The target is a peptidase inhibitor family I36 protein from Streptomyces.

Target sequence: MTSIKIRTFAVALATIGATTLTASSAQAAQQGYDCDTGYVCFYSGPNGTGTRCAWLVDDPDWQGGNIQCNAFSVPRSIYNMGVAGYPDHIAYYQETDYVNRKGCTAPGQYGNLAGTYSIRSHKWHRSC

Starting nanobody, numbered sequentially along its chain: EVQLVESGGGLVQAGGSLRLSCVASGITFDNIMMAWYRQPPGNERDWVATIVLTVTYYADSVKGRFTVSRDNAKNTLYLQMNSLEPEDTATYYCWDVKRNIWGQGTLVTVSS

This is the structural model for those sequences.
């Protein structure tokens, strides 16, 4: 059972008290996140800082195959800029080929990752 | 202005095949993420398939029977539907996901 939680900073929102994740790109940019529409972005530092890796599609092995980005293996933050529709959720996994799921984000979600686990693959899904 | 127009729907017997087309019109066509949805009579719109660049995604109910593809030279998205079942009866819509533009739909009726 994988149990990495996404720590989402929706703090800049009217979410104080009854927190829901905000899908606003303006709020994410104010928090320092930068991710193009349609992509999922992972960052080597917290709060959208450090080196950014961005994907438009699934990647069954961050370190092999047609390598899109291998600048780091332990992401510290994430921003899902998937367009609302299917598939628009991102699950990320510690191992290749979508094994050992560590967390999942809905479209518009951003925030710090709760653990320091390596991530080797990610996949777009209809839901978490 | 970009418009999407679906065609190729019609009446078909169960087990049959249809190919739907979705033609985009406009000066610039950037179709990196396109999708097919369907709305069965009296029901909500359901996702069918998505194509991103060359990578395709399918709903479980259509996997192995439907194929999404496109021809960028013709600004056309296709949905090849094989082994059709009565449950596939719906109005089919194409969607330019990045631009949030929908077509007007084409009706597919599958009779038993």
């Amino acid at each position: 059972m994988t149990s990495i939680k996404i720590r989402t900073f929706a703090v800049a929102l009217a979410t104080i008290g009854a927190t829901t994740l905000t899908a606003s790109s303006a709020q994410a940019a104010q928090q320092g996140y930068d991710c193009d529409t349609g992509y999922v972005c992972f960052y080597s530092g917290p709060n959208g800082t450090g080196t950014r890796c961005a994907w438009l599609v699934d990647d069954p092995d961050w370190q092999g195959g047609n390598i899109q980005c291998n600048a780091f293996s332990v992401p510290r933050s994430i921003y899902n800029m998937g367009v609302a529709g299917y598939p628009d959720h991102i699950a990320y996994y510690q191992e290749t080929d979508y094994v050992n799921r560590k967390g999942c984000t809905a479209p518009g979600q951003y925030g710090n990752l709760a653990g320091t686990y390596s991530i080797r693959s990610h996949k777009w899904h209809r839901s978490c | 202005e970009v418009q999407l127009v679906e065609s190729g729907g019609g009446l078909v017997q169960a087990g049959g095949s249809l190919r739907l087309s979705c033609v985009a019109s406009g000066i610039t066509f950037d179709n990196i993420m396109m999708a097919w949805y369907r709305q069965p009579p009296g029901n909500e719109r359901d996702w069918v398939a998505t194509i991103v660049l060359t990578v395709t995604y399918y709903a479980d109910s259509v996997k192995g029977r439907f194929t999404v593809s496109r021809d960028n030279a013709k600004n056309t998205l296709y949905l090849q539907m094989n082994s059709l079942e009565p449950e596939d009866t719906a109005t089919y819509y194409c969607w330019d996901v990045k631009r949030n533009i929908w077509g007007q739909g084409t009706l597919v009726t599958v009779s038993s």

All structures and outcomes here were computed, and none was measured in an experiment.

## Variant 1: V55S

V55S, set against the starting binder, gave no predicted change in affinity. V55, in the binder's CDR2, had packed against target V57, whereas the smaller, polar serine made no lasting contact. That hydrophobic contact therefore seemed dispensable. The starting sequence remained the template, the best design so far.

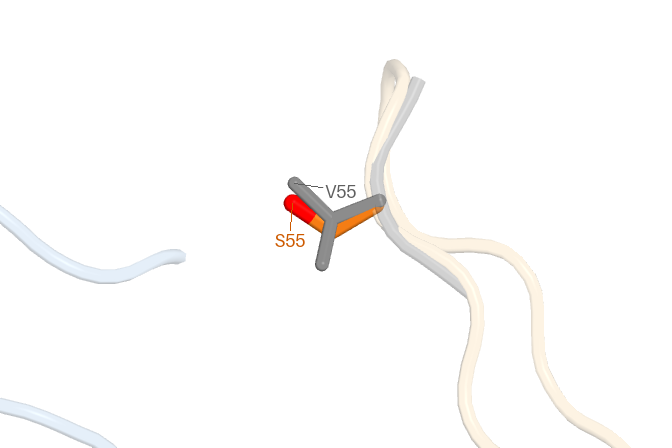
V55S, with the old side chain gray and the new one orange; target residues, blue in close-ups, are too distant to appear here. Throughout, dashed lines are the polar contacts of just the one model drawn; a bond that most other predictions lack is treated as absent in the text.

## Variant 2: Y57F

Y57F yielded a binder predicted to be looser than the template. Y57 of CDR2 had hydrogen-bonded to target D58 and packed against D58, P87 and W124. The variant could not be placed reliably on the target. Phenylalanine keeps the ring and lacks only the hydroxyl, which suggested that this polar group mattered.

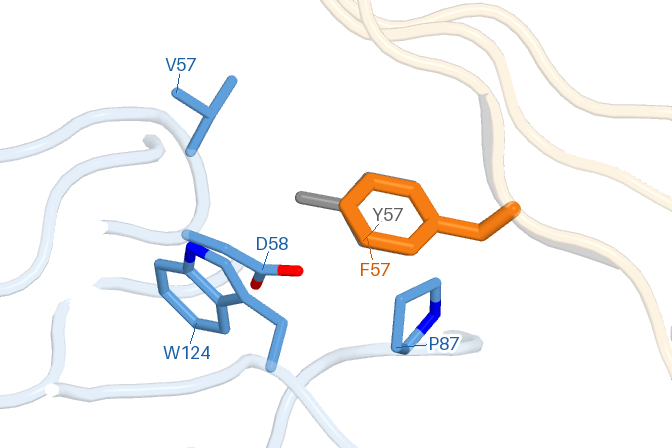
Y57F laid onto the template's pose, with target V57, D58, P87 and W124.

## Variant 3: Y57K

Given Y57K, the binder was expected to bind far worse, and no dependable pose emerged. Lysine could in principle pair with target D58, but its flexible chain was probably a poor substitute for a flat ring against P87 and W124.

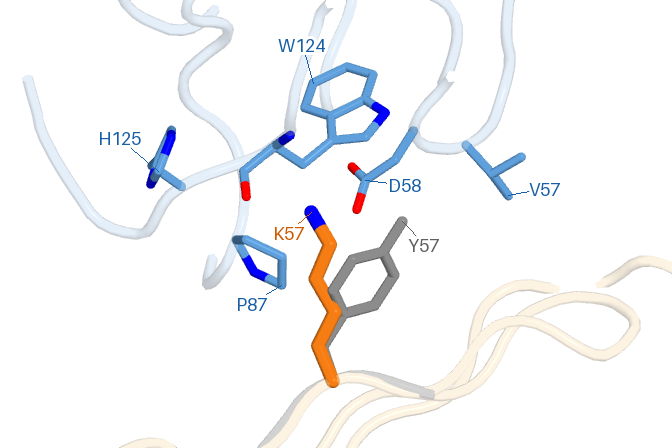
Y57K laid onto the template's pose, with target V57, D58, P87, W124 and H125.

## Variant 4: T50F

T50F brought a predicted loss in affinity. T50, also in CDR2, had hydrogen-bonded to the backbone of target Y86 and rested against P87. The variant's placement was uncertain, but phenylalanine's side chain cannot make that bond, and its bulk may have been hard to accommodate.

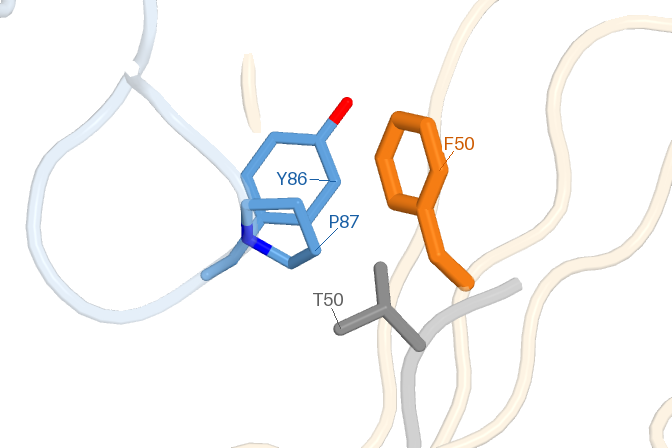
T50F beside target Y86 and P87.

## Variant 5: T50V

T50V produced a looser binder in the model, again without a trustworthy pose. Valine closely matches threonine in shape but has a methyl in place of the hydroxyl. The loss thus pointed to the hydrogen bond with the target's Y86 backbone, more than to size.

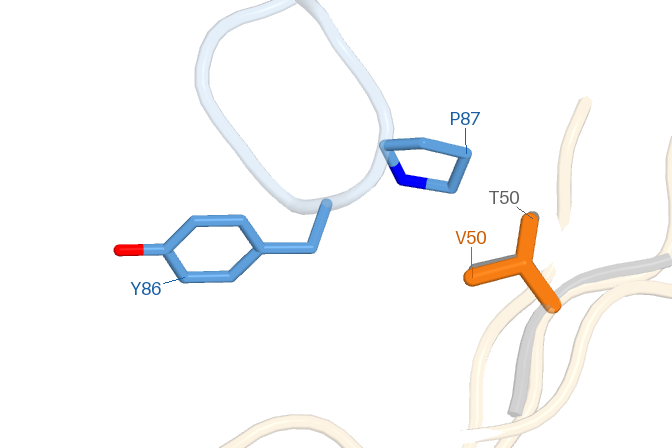
T50V laid onto the template's pose, with target Y86 and P87.

## Variant 6: T50D

With T50D, the binder was predicted to bind far worse, and its position on the target was unresolved. Aspartate is small and polar but, unlike threonine, normally cannot donate a hydrogen bond. Its negative charge may have been repelled by backbone carbonyls around target Y86.

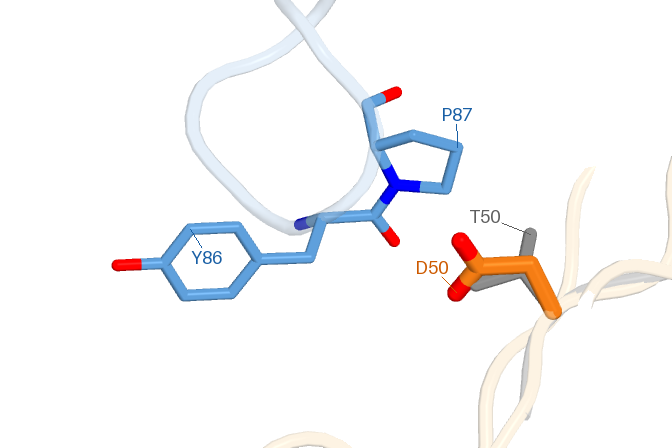
T50D laid onto the template's pose, with target Y86 and P87.

## Variant 7: Y57R

Y57R caused a large computed loss in affinity and left no convincing pose. Like lysine, arginine offered a positive charge to target D58. Charge apparently could not replace tyrosine's combination of hydrogen bonding and ring packing.

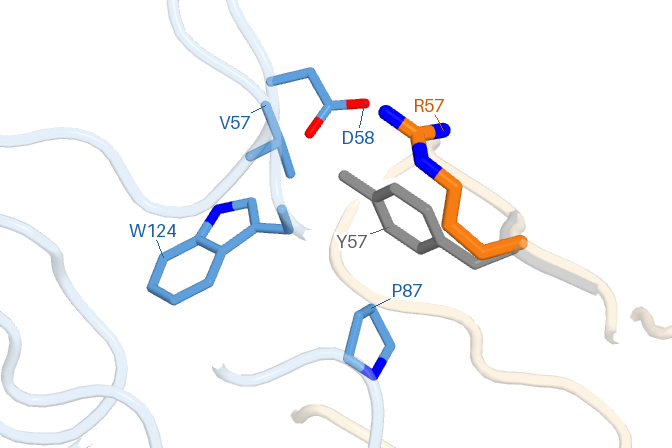
Y57R laid onto the template's pose, with target V57, D58, P87 and W124.

## Variant 8: T50R

T50R yielded a binder predicted to be about equivalent to the template. Where threonine had bonded to the target's backbone at Y86, arginine did so at G85, Y86 and P87, and it packed against V83. The pose shifted: binder Y37 gained a hydrogen bond to the backbone of target A84, while binder W47 lost its packing on target R126.

These changes may have offset one another. Across the swaps at position 50, the ability to donate a hydrogen bond seemed to matter more than size. The template kept T50.

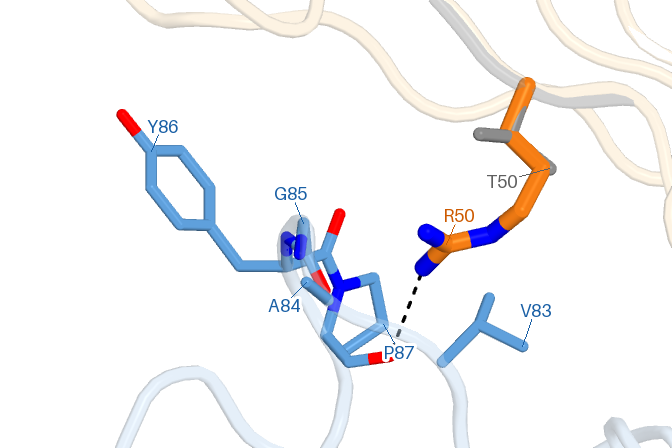
T50R, with the old binder laid onto the new pose, beside target V83, A84, G85, Y86 and P87.

## Variant 9: Y57I

Carrying Y57I, the binder was expected to bind far worse, and it could not be positioned with confidence. Isoleucine is hydrophobic but offers neither a hydroxyl for target D58 nor a ring for P87 and W124. Only phenylalanine had given a milder loss here, suggesting that both ring and hydroxyl contributed.

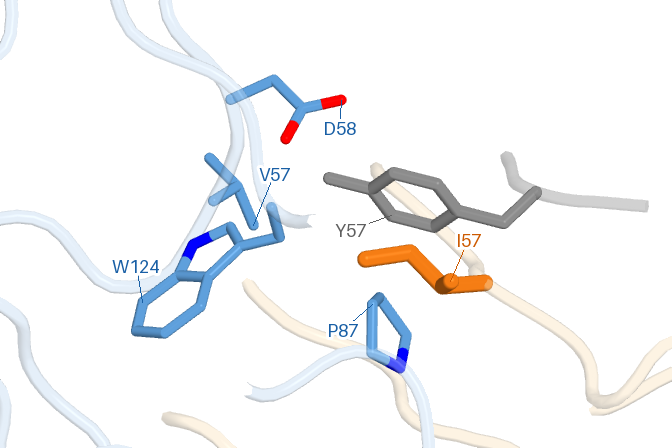
Y57I beside target V57, D58, P87 and W124.

## Variant 10: V97Y

V97Y gave a predicted gain in affinity. V97, in CDR3, had packed against target V83, and tyrosine kept the same partner. The larger ring may have covered this hydrophobic side chain better, although the contacts alone did not explain the gain. This variant became the template.

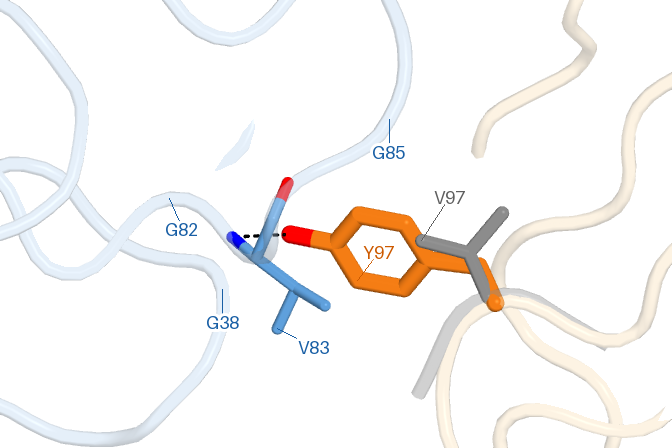
V97Y beside target G38, G82, V83 and G85.

## Variant 11: M33V

M33V, applied to the new template, yielded a much looser binder in the model, with no reliable pose. M33 of CDR1 had only grazed target G85 and Y86, so its contacts gave little reason for so large a loss. Short, branched valine may have left a gap beside that loop or disturbed the binder's own packing.

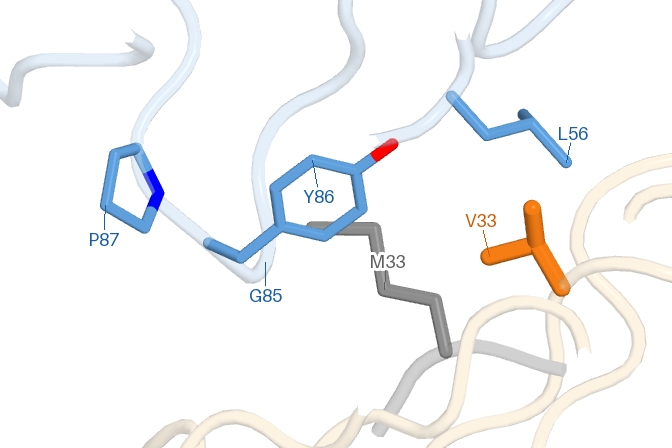
M33V beside target L56, G85, Y86 and P87.

## Variant 12: M33R

Given M33R, the binder was predicted to bind better. In place of methionine's glancing contact, arginine packed against target A84 and hydrogen-bonded to the backbone of A84 and G85. Alanine and glycine leave the backbone accessible, which probably suited a long side chain tipped with hydrogen-bond donors. The template now carried V97Y+M33R.

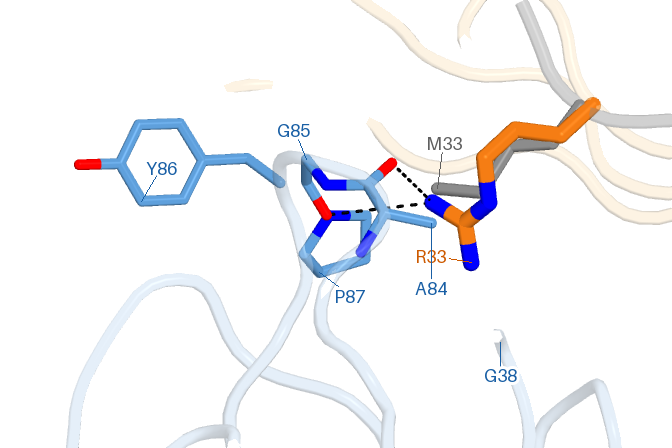
M33R beside target G38, A84, G85, Y86 and P87.

## Variant 13: Y57I

Y57I, made this time in the V97Y+M33R template, brought a large predicted loss in affinity and no settled pose. Here Y57 had bonded to both the side chain and the backbone of target D58, besides packing against D58, P87 and W124. The gains in CDR1 and CDR3 apparently could not make up for its removal.

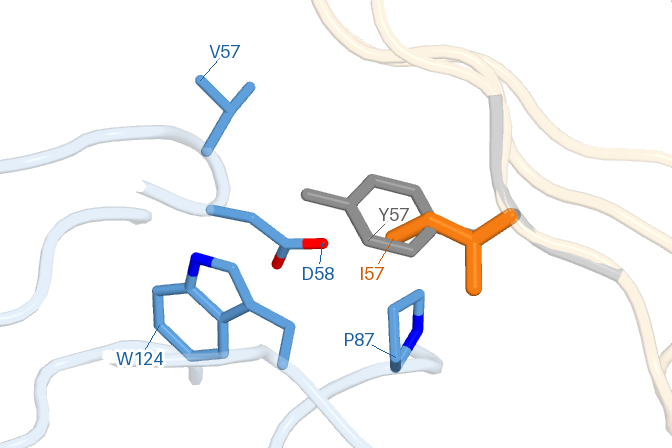
Y57I laid onto the template's pose, with target V57, D58, P87 and W124.

## Variant 14: A59D

A59D yielded a binder predicted to be tighter. A59, in CDR2, had made no persistent contact with the target, whereas aspartate formed a salt bridge with target R126. The gain most likely came from placing a complementary charge at an unused position. The template became V97Y+M33R+A59D.

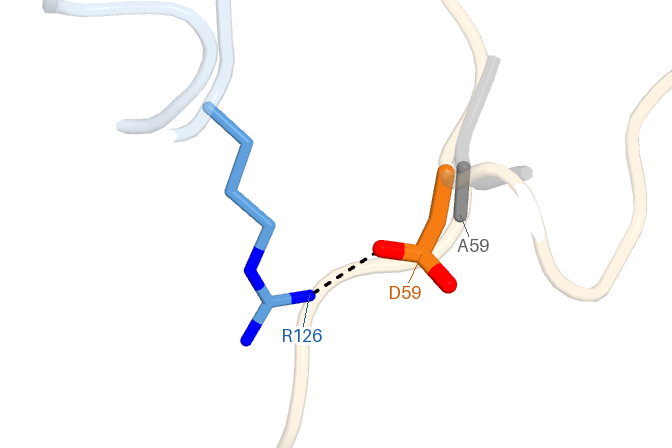
A59D beside target R126.

## Variant 15: R33F

With R33F, the binder was expected to bind worse. In this template R33 packed against target A84, though its earlier backbone hydrogen bonds were no longer evident. Phenylalanine lost that packing and only brushed Y86. Bulk alone seemed insufficient, perhaps because a rigid ring could not follow arginine's path to A84.

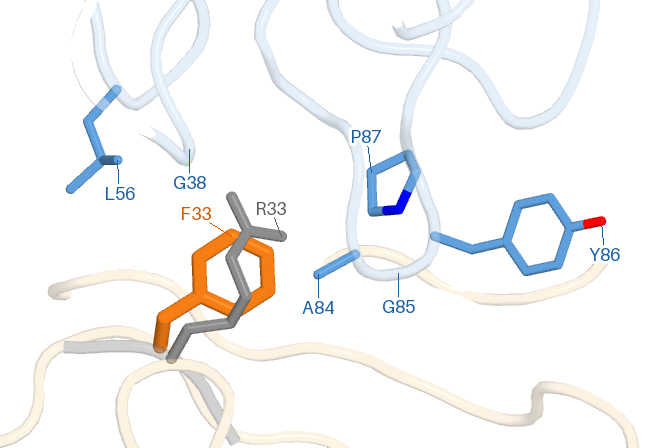
R33F beside target G38, L56, A84, G85, Y86 and P87.

## Variant 16: R33N

R33N gave a large computed loss in affinity. The binder adopted a different pose, in which asparagine hydrogen-bonded to target Y39 and packed against L56 instead of A84. These new contacts evidently did not compensate. As with valine, a short side chain fared badly here, suggesting that position 33 needed reach as well as polarity.

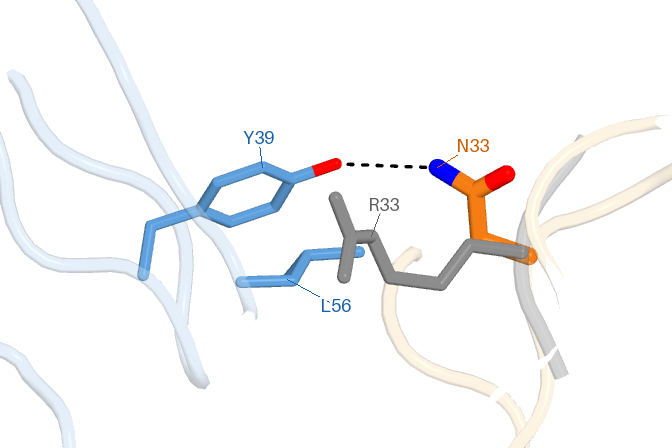
R33N, with the old binder laid onto the new pose, beside target Y39 and L56.

## What the target wants from a binder

The best design overall was M33R+A59D+V97Y, predicted to bind far better than the starting nanobody and modelled with a confident interface.

Final sequence: EVQLVESGGGLVQAGGSLRLSCVASGITFDNIRMAWYRQPPGNERDWVATIVLTVTYYDDSVKGRFTVSRDNAKNTLYLQMNSLEPEDTATYYCWDYKRNIWGQGTLVTVSS

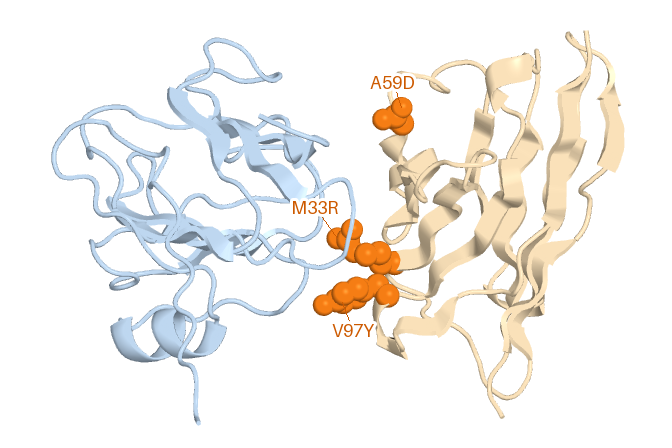
The final complex, with the target pale blue, the binder pale orange and the side chains of M33R+A59D+V97Y as orange spheres.

The predictions favored a binder that engaged the target's loop from V83 to P87, partly through its backbone. Binder T50 and framework residues Y37 and W47 all hydrogen-bonded to the backbone of target Y86. Position 50 appeared to need a donor, with threonine and arginine about equal. Position 33 did best with long, polar arginine reaching target A84. In CDR3, W95 covered target A84 and G85, and tyrosine was preferred to valine at 97, where it finally lay against target T37 and A84.

Binder position 57 called for tyrosine, which bonded to target D58 and packed against P87 and W124. Target R126 favored an acidic partner at 59 and also formed a salt bridge with framework D46. Binder V52, L53 and V55 covered target L56 and V57, although V55 could become serine at no predicted cost. Of the interface residues named here, Y37, D46, W47, V52, L53 and W95 were never varied, so their importance rested on modelled contacts alone.

The predictions argued against replacing Y57, especially with a basic or aliphatic residue, against hydrophobic or acidic side chains at 50, and against short or aromatic ones at 33.